Q: I have a HEPN domain-containing protein from Desulfovibrionaceae and a 65-residue minibinder.

The target sequence is: MNTVPALLVKAADSLRAARLLASEGHFDFAMSRAYFIMHYVAEAFLLTQKLDVHDPEGVVDAFGQRFAYTSVLPPVFHRWLVEAEGLRNKADFETDTGLTPEIVAEQIDRARAFMHLAREELSEATK

The starting binder is: MLKLKEFPKDWLEVLKYKGIDKVSKLAFDDDDTLESLINEARKIDPSITREEAVEAIKEFAKELQ

How does it sit?

A: Every structure and binding effect here is computed, not measured. The binder's first helix lays Asp10, Trp11, Glu13, Val14, Tyr17 and Lys18 across a mostly helical surface around target Val76, Trp80 and Leu117. Its third helix and the preceding loop face target Glu106, Asp109, Arg112 and His116. Each mutant is made from, and compared with, the best design so far, called the parent.

Q: Does D10S push affinity up or down?

A: Far down, in the prediction. The parent's Asp10 forms a salt bridge with target Arg79, hydrogen-bonds to Trp80 and rests against Val76 and Trp80. Serine is shorter and uncharged, so it probably cannot maintain that network. The mutant has no reliable bound pose.

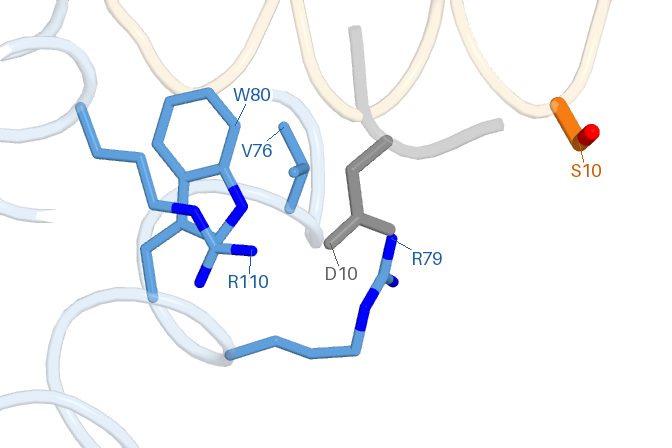
D10S overlaid on the parent's pose, with the old side chain gray, the new one orange, and target residues including Arg79 and Trp80 blue. Here and below, any dashes link polar atoms that lie close in one sampled model; the discussion ignores those that don't recur across predictions.

Q: Would W11F be preferred over the parent?

A: No, the parent is predicted to bind far better. Its Trp11 lies against target Trp80, Asp109, Arg110 and Ala113 and hydrogen-bonds to Glu106. The mutant's placement is uncertain, but phenylalanine's smaller ring probably fills this space less well.

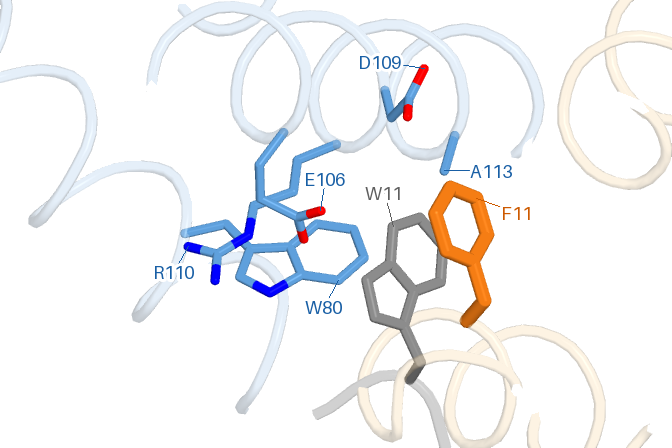
W11F beside target Trp80, Glu106 and Ala113.

Q: Tell me if E13W with Y17R compromises binding.

A: Yes, predicted binding suffers badly. Binder Glu13 pairs with target Arg79 and hydrogen-bonds to the Val76 backbone, while binder Tyr17 touches target Pro74 and Leu117 and hydrogen-bonds to Glu121. Replacing both the acid and the ring leaves no dependable pose, and either change could be responsible.

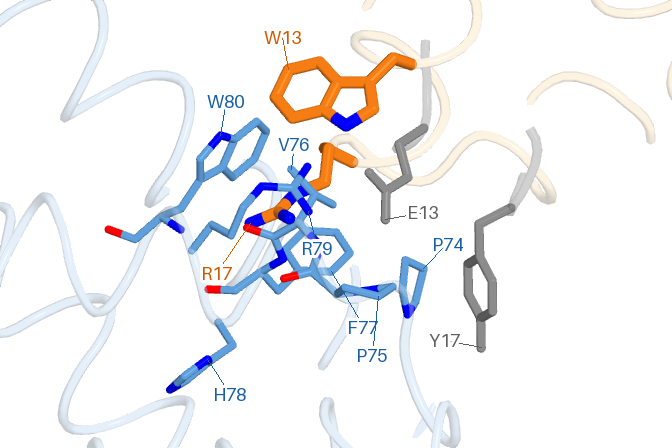
E13W and Y17R overlaid on the parent's pose, near target Pro74, Val76 and Arg79.

Q: Which way does W11Y move affinity?

A: Sharply down, as modelled, with no convincing bound arrangement. Tyrosine can donate a hydrogen bond, as binder Trp11 does to target Glu106, but an aromatic donor is apparently not enough. The size and shape of tryptophan's double ring seem to matter.

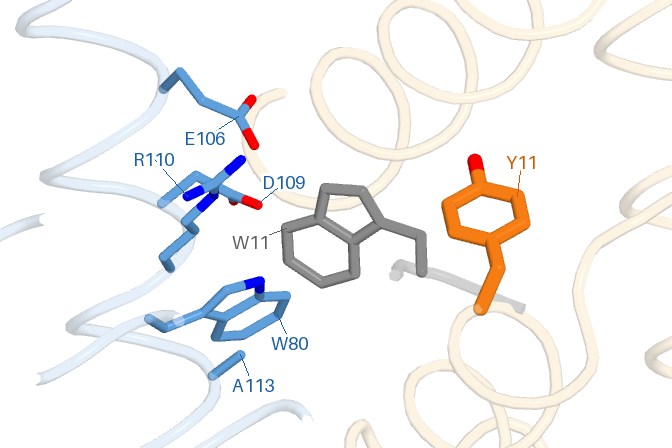
W11Y among target Trp80, Glu106 and Arg110.

Q: Would T33L with S36Y engage the target better than the parent?

A: No, the prediction strongly favors the parent. Binder Thr33 only grazes target Ala113 and His116, and binder Ser36 hydrogen-bonds to target Arg112. Both replacements add bulk, and one may crowd the interface, but without a trustworthy pose the cause stays open.

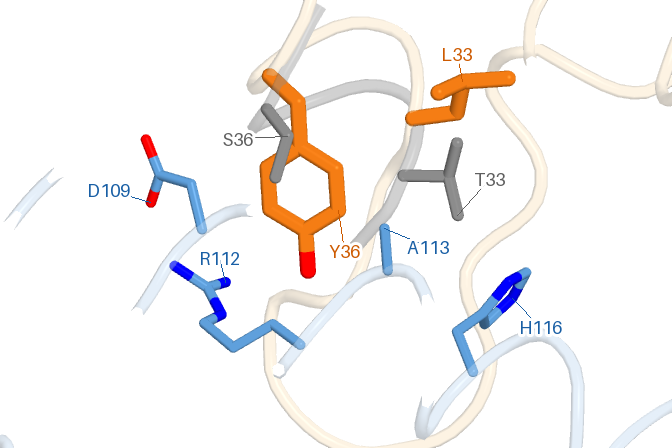
T33L and S36Y facing target Arg112, Ala113 and His116.

Q: Does D31S compromise binding?

A: No, predicted binding is about the same, and the parent stays. Binder Asp31, in a loop, touches and hydrogen-bonds to target His116. Serine makes no lasting contact, but binder Asp30 now leans on that histidine and binder Asp32 hydrogen-bonds to it, which may compensate.

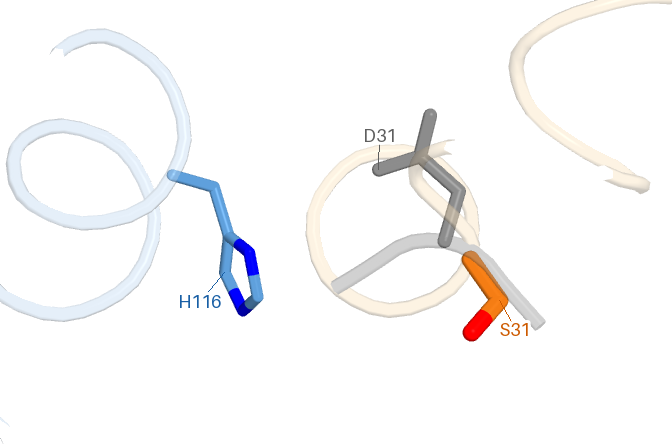
D31S near target His116.

Q: I'd welcome your opinion on whether Y17A raises or lowers affinity.

A: It lowers computed affinity greatly, and the binder has no clear placement. A methyl group is unlikely to cover target Pro74 and Leu117 as the tyrosine ring does, and it cannot hydrogen-bond to target Glu121.

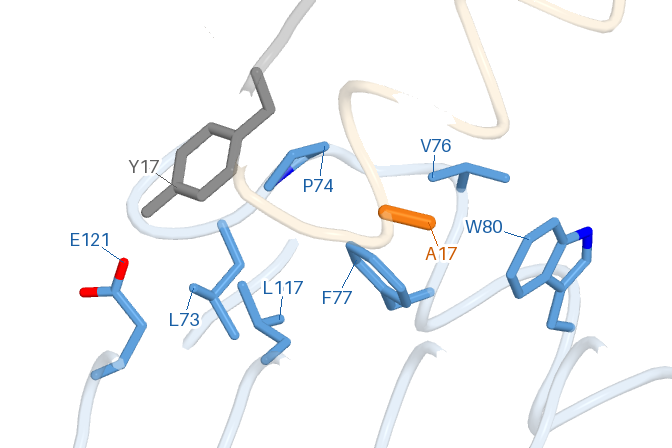
Y17A overlaid on the parent's pose, near target Pro74, Leu117 and Glu121.

Q: Would a mutant with T33L, S36V and K43R be preferred?

A: Yes, it is predicted to bind better and becomes the parent. Binder Leu33 rests on target His116, which threonine only brushes. Binder Val36 trades serine's hydrogen bond for packing against target Asp109 and Arg112. Where binder Lys43 pairs only with target Glu106, arginine's broad charged group bridges Glu106 and Asp109 and hydrogen-bonds to the Ala105 backbone. Binder Asp32 also gains a salt bridge to target Arg112. This comparison alone cannot divide the credit.

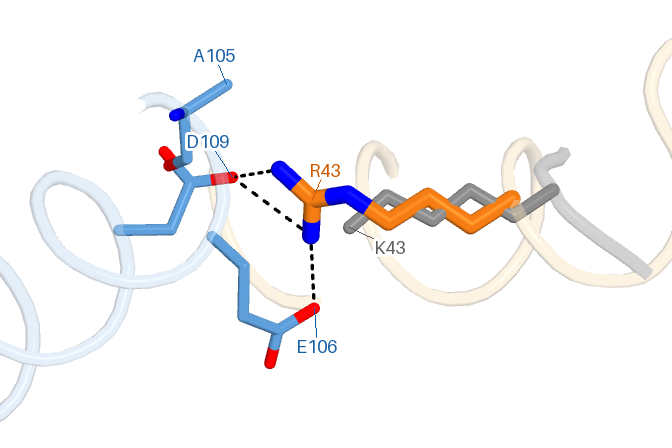
K43R beside target Ala105, Glu106 and Asp109.

Q: Tell me if L26F with D31K hurts binding.

A: Yes, modelled binding is weaker. Neither position holds a steady target contact in the current parent or the mutant, so the contacts do not explain the loss.

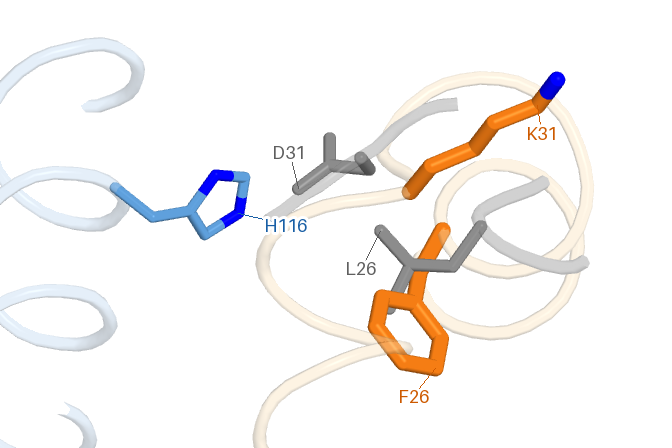
L26F and D31K, shown with target His116.

Q: Does D10L send affinity up or down?

A: A long way down, by prediction, with no settled pose. Leucine resembles aspartate in shape but can neither pair with target Arg79 nor hydrogen-bond to target Trp80. Packing alone seems insufficient here.

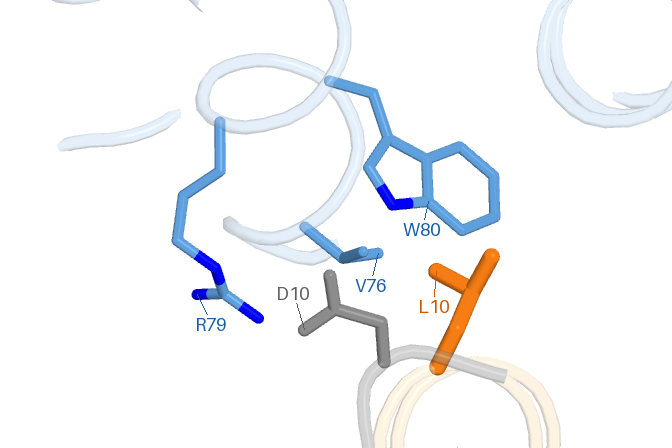
D10L overlaid on the parent's pose, near target Val76, Arg79 and Trp80.

Q: Would V14E, Y17L and K18H together beat the parent?

A: No, the parent is expected to bind far better. Its Val14 sits against target Phe77 and Trp80, probably a poor place for a charge. The mutant also gives up the hydroxyl that bonds to target Glu121 and the lysine that pairs with target Glu120. Its pose is unresolved, and any of these changes could contribute.

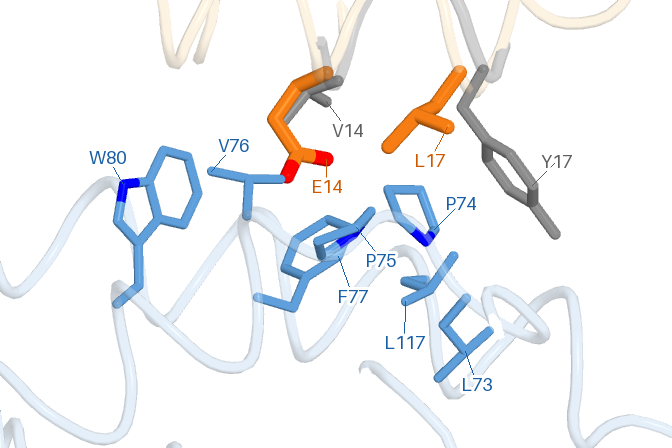
V14E and Y17L overlaid on the parent's pose, near target Phe77, Trp80 and Leu117.

Q: Is binding compromised by D10W?

A: Yes, severely in the prediction, and no credible pose emerges. Small polar, aliphatic and aromatic replacements all fare badly here, which points to the loss of aspartate's bonds with target Arg79 and Trp80 as the shared cause.

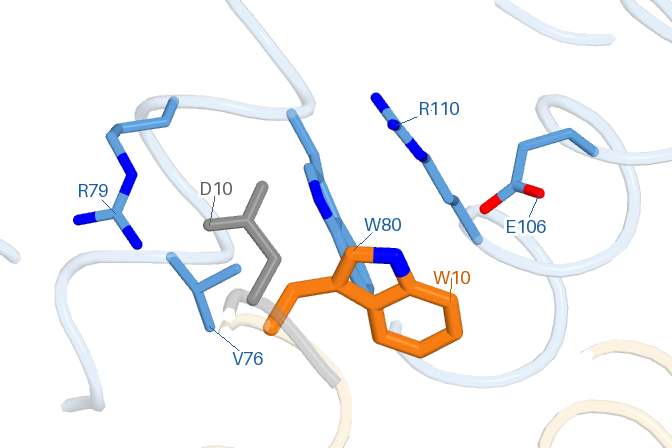
D10W overlaid on the parent's pose, near target Arg79, Trp80 and Arg110.

Q: Where do E13I and E40R together take affinity?

A: Steeply down, as computed. Binder Ile13 still touches target Val76 but loses glutamate's backbone hydrogen bond there and its salt bridge to target Arg79. Binder Arg40 replaces a like-charge encounter with salt bridges to target Glu106 and Asp109. However, binder Arg43 loses its bridge to the former and binder Asn39 its hydrogen bond to the latter. The new arginine may compete with its neighbors, though neither replacement is tested alone.

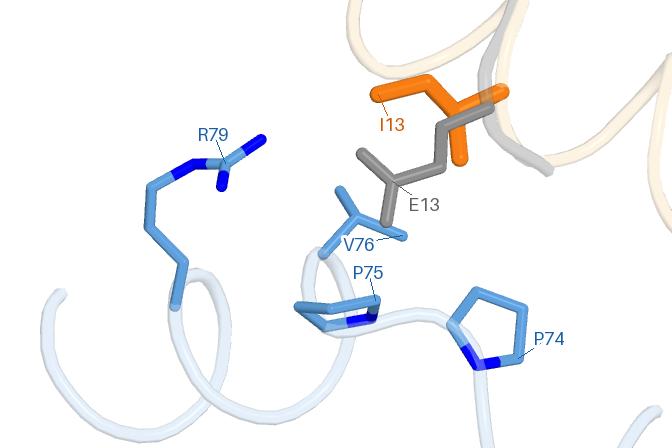
E13I beside target Pro74, Val76 and Arg79.

Q: Would R43K be preferred over the parent?

A: No, the parent has better predicted binding. Lysine keeps the salt bridge to target Glu106 but loses the links to Asp109 and the Ala105 backbone, and binder Glu40 now sits near the like charge of target Asp109. This single reversal isolates a benefit from arginine, probably its ability to span both acids.

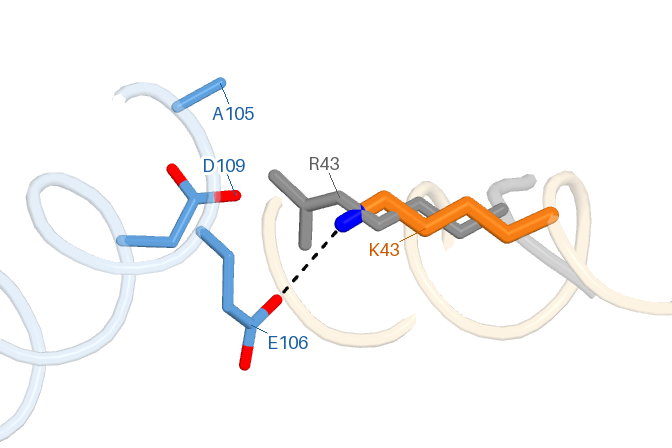
R43K facing target Ala105, Glu106 and Asp109.

Q: Tell me if combining D10N, E13H and L33Y compromises binding.

A: Yes, predicted binding falls heavily. Both binder acids that pair with target Arg79 disappear, and a larger ring replaces the leucine against target His116. Lost charge pairing is a plausible cause, but the mutant cannot be placed reliably and the effects are entangled.

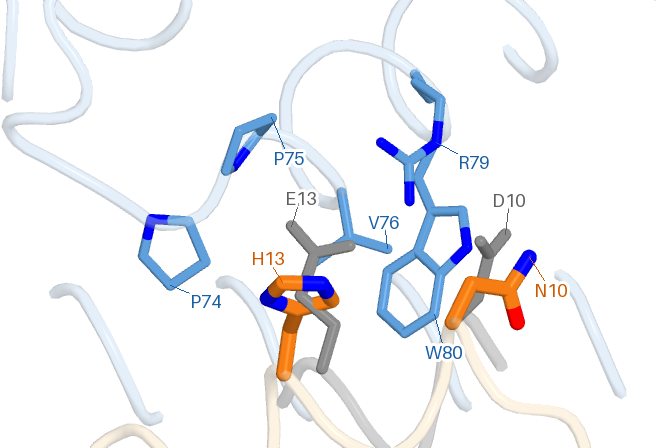
D10N and E13H overlaid on the parent's pose, near target Val76, Arg79 and Trp80.

Q: Does W11Y with V36T move affinity up or down?

A: Far down, in the model. Binder Tyr11 touches target Trp80 and hydrogen-bonds to Glu106 and Arg110, but lacks tryptophan's packing against Asp109, Arg110 and Ala113. Binder Thr36 bonds to the target Asp109 backbone and swaps contact with Arg112 for Ala113, while binder Val14 loses target Phe77. Given the result for W11Y alone, the added hydrogen bonds probably cannot repay the lost packing.

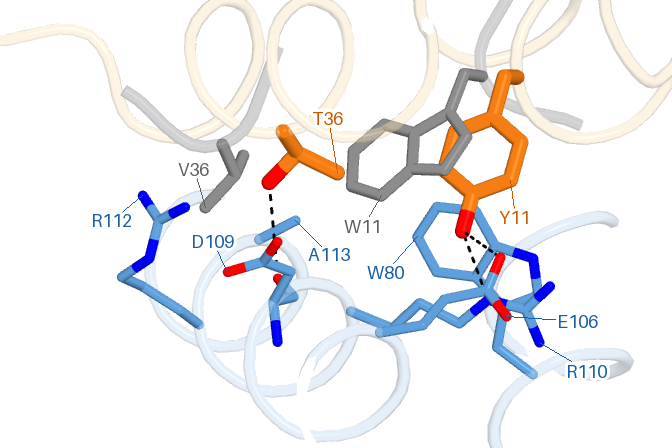
W11Y and V36T among target Trp80, Asp109, Arg110 and Ala113.

Q: Would V36A, E40D and R43M together be the better choice?

A: No, the parent is predicted to bind far better, and the mutant's pose is uncertain. Methionine cannot reproduce arginine's salt bridges to target Glu106 and Asp109, binder position 40 stays acidic, and position 36 shrinks. R43K makes the missing arginine a reasonable suspect, without settling the matter.

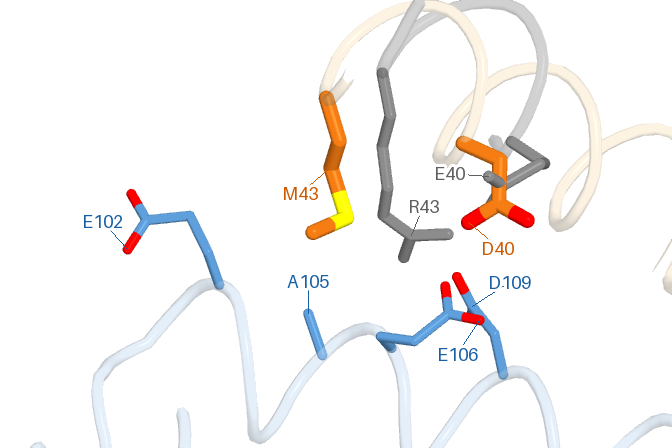
R43M and E40D near target Ala105, Glu106 and Asp109.

Q: Does V14I compromise binding?

A: It doesn't; it strengthens predicted binding, and this mutant becomes the parent. Isoleucine keeps valine's contacts with target Phe77 and Trp80 and also reaches Val76. Its extra carbon appears to fill this hydrophobic patch more completely.

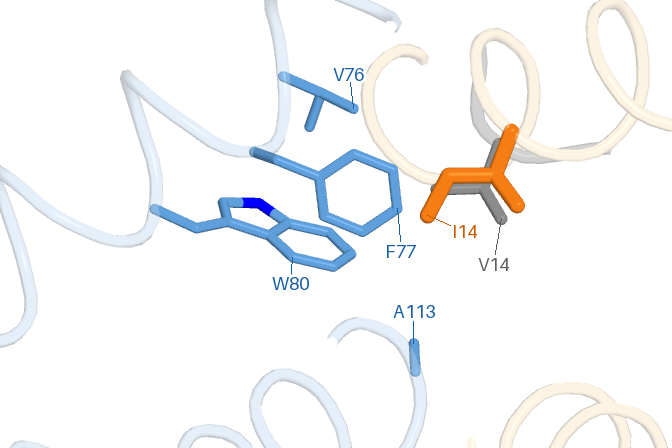
V14I against target Val76, Phe77 and Trp80.

Q: I'd welcome your opinion on whether E35D with V36A pushes affinity up or down.

A: Up, by prediction, and both replacements are kept. Binder Glu35 hardly meets target Arg112, whereas the shorter aspartate rests against it and forms a salt bridge. Binder Ala36 keeps valine's contact with target Asp109 but gives up Arg112, perhaps leaving room for that pairing. Binder Asp32 also gains packing on target Arg112, and binder Asp30 a salt bridge to target Arg119. The gain belongs to the replacements as a pair.

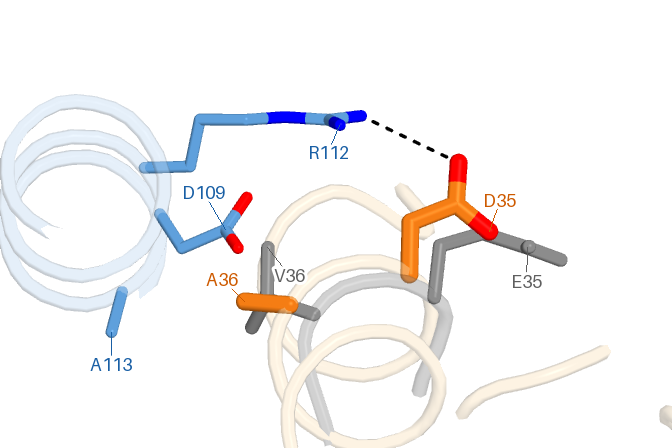
E35D and V36A beside target Asp109, Arg112 and Ala113.

Q: Which design is best overall?

A: That last mutant, carrying V14I, T33L, E35D, S36A and K43R relative to the start. It is predicted to bind far better than the starting design, with a confidently modelled interface.

Its sequence is: MLKLKEFPKDWLEILKYKGIDKVSKLAFDDDDLLDALINEARRIDPSITREEAVEAIKEFAKELQ

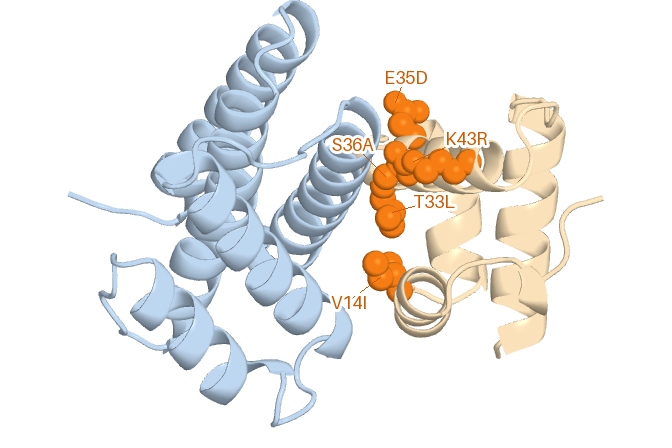
The final complex, with the target pale blue, the binder pale orange and side chains that differ from the start as orange spheres.

Q: What does this target want from a binder?

A: On the binder's first helix, the predictions favor close hydrophobic packing edged with charge pairs. Binder Trp11 supplies a broad ring against target Trp80 and Ala113, binder Ile14 covers target Val76, Phe77 and Trp80, and binder Tyr17 reaches target Pro74 and Glu121. Acids at binder positions 10 and 13 meet target Arg79, and binder Lys18 meets target Glu120, though positions 13 and 18 are never changed alone.

On the third helix, they favor arginine at 43, facing target Glu106 and Asp109. With support only from combined replacements, they also favor leucine at 33 against target His116, aspartate at 35 for target Arg112, and a small nonpolar residue at 36.

They argue against smaller rings at binder position 11, replacing the aspartate at 10 with a neutral residue, and trimming the tyrosine at 17. More tentatively, they disfavor a charge at 14, a bulky ring at 36, and new salt bridges that displace existing ones.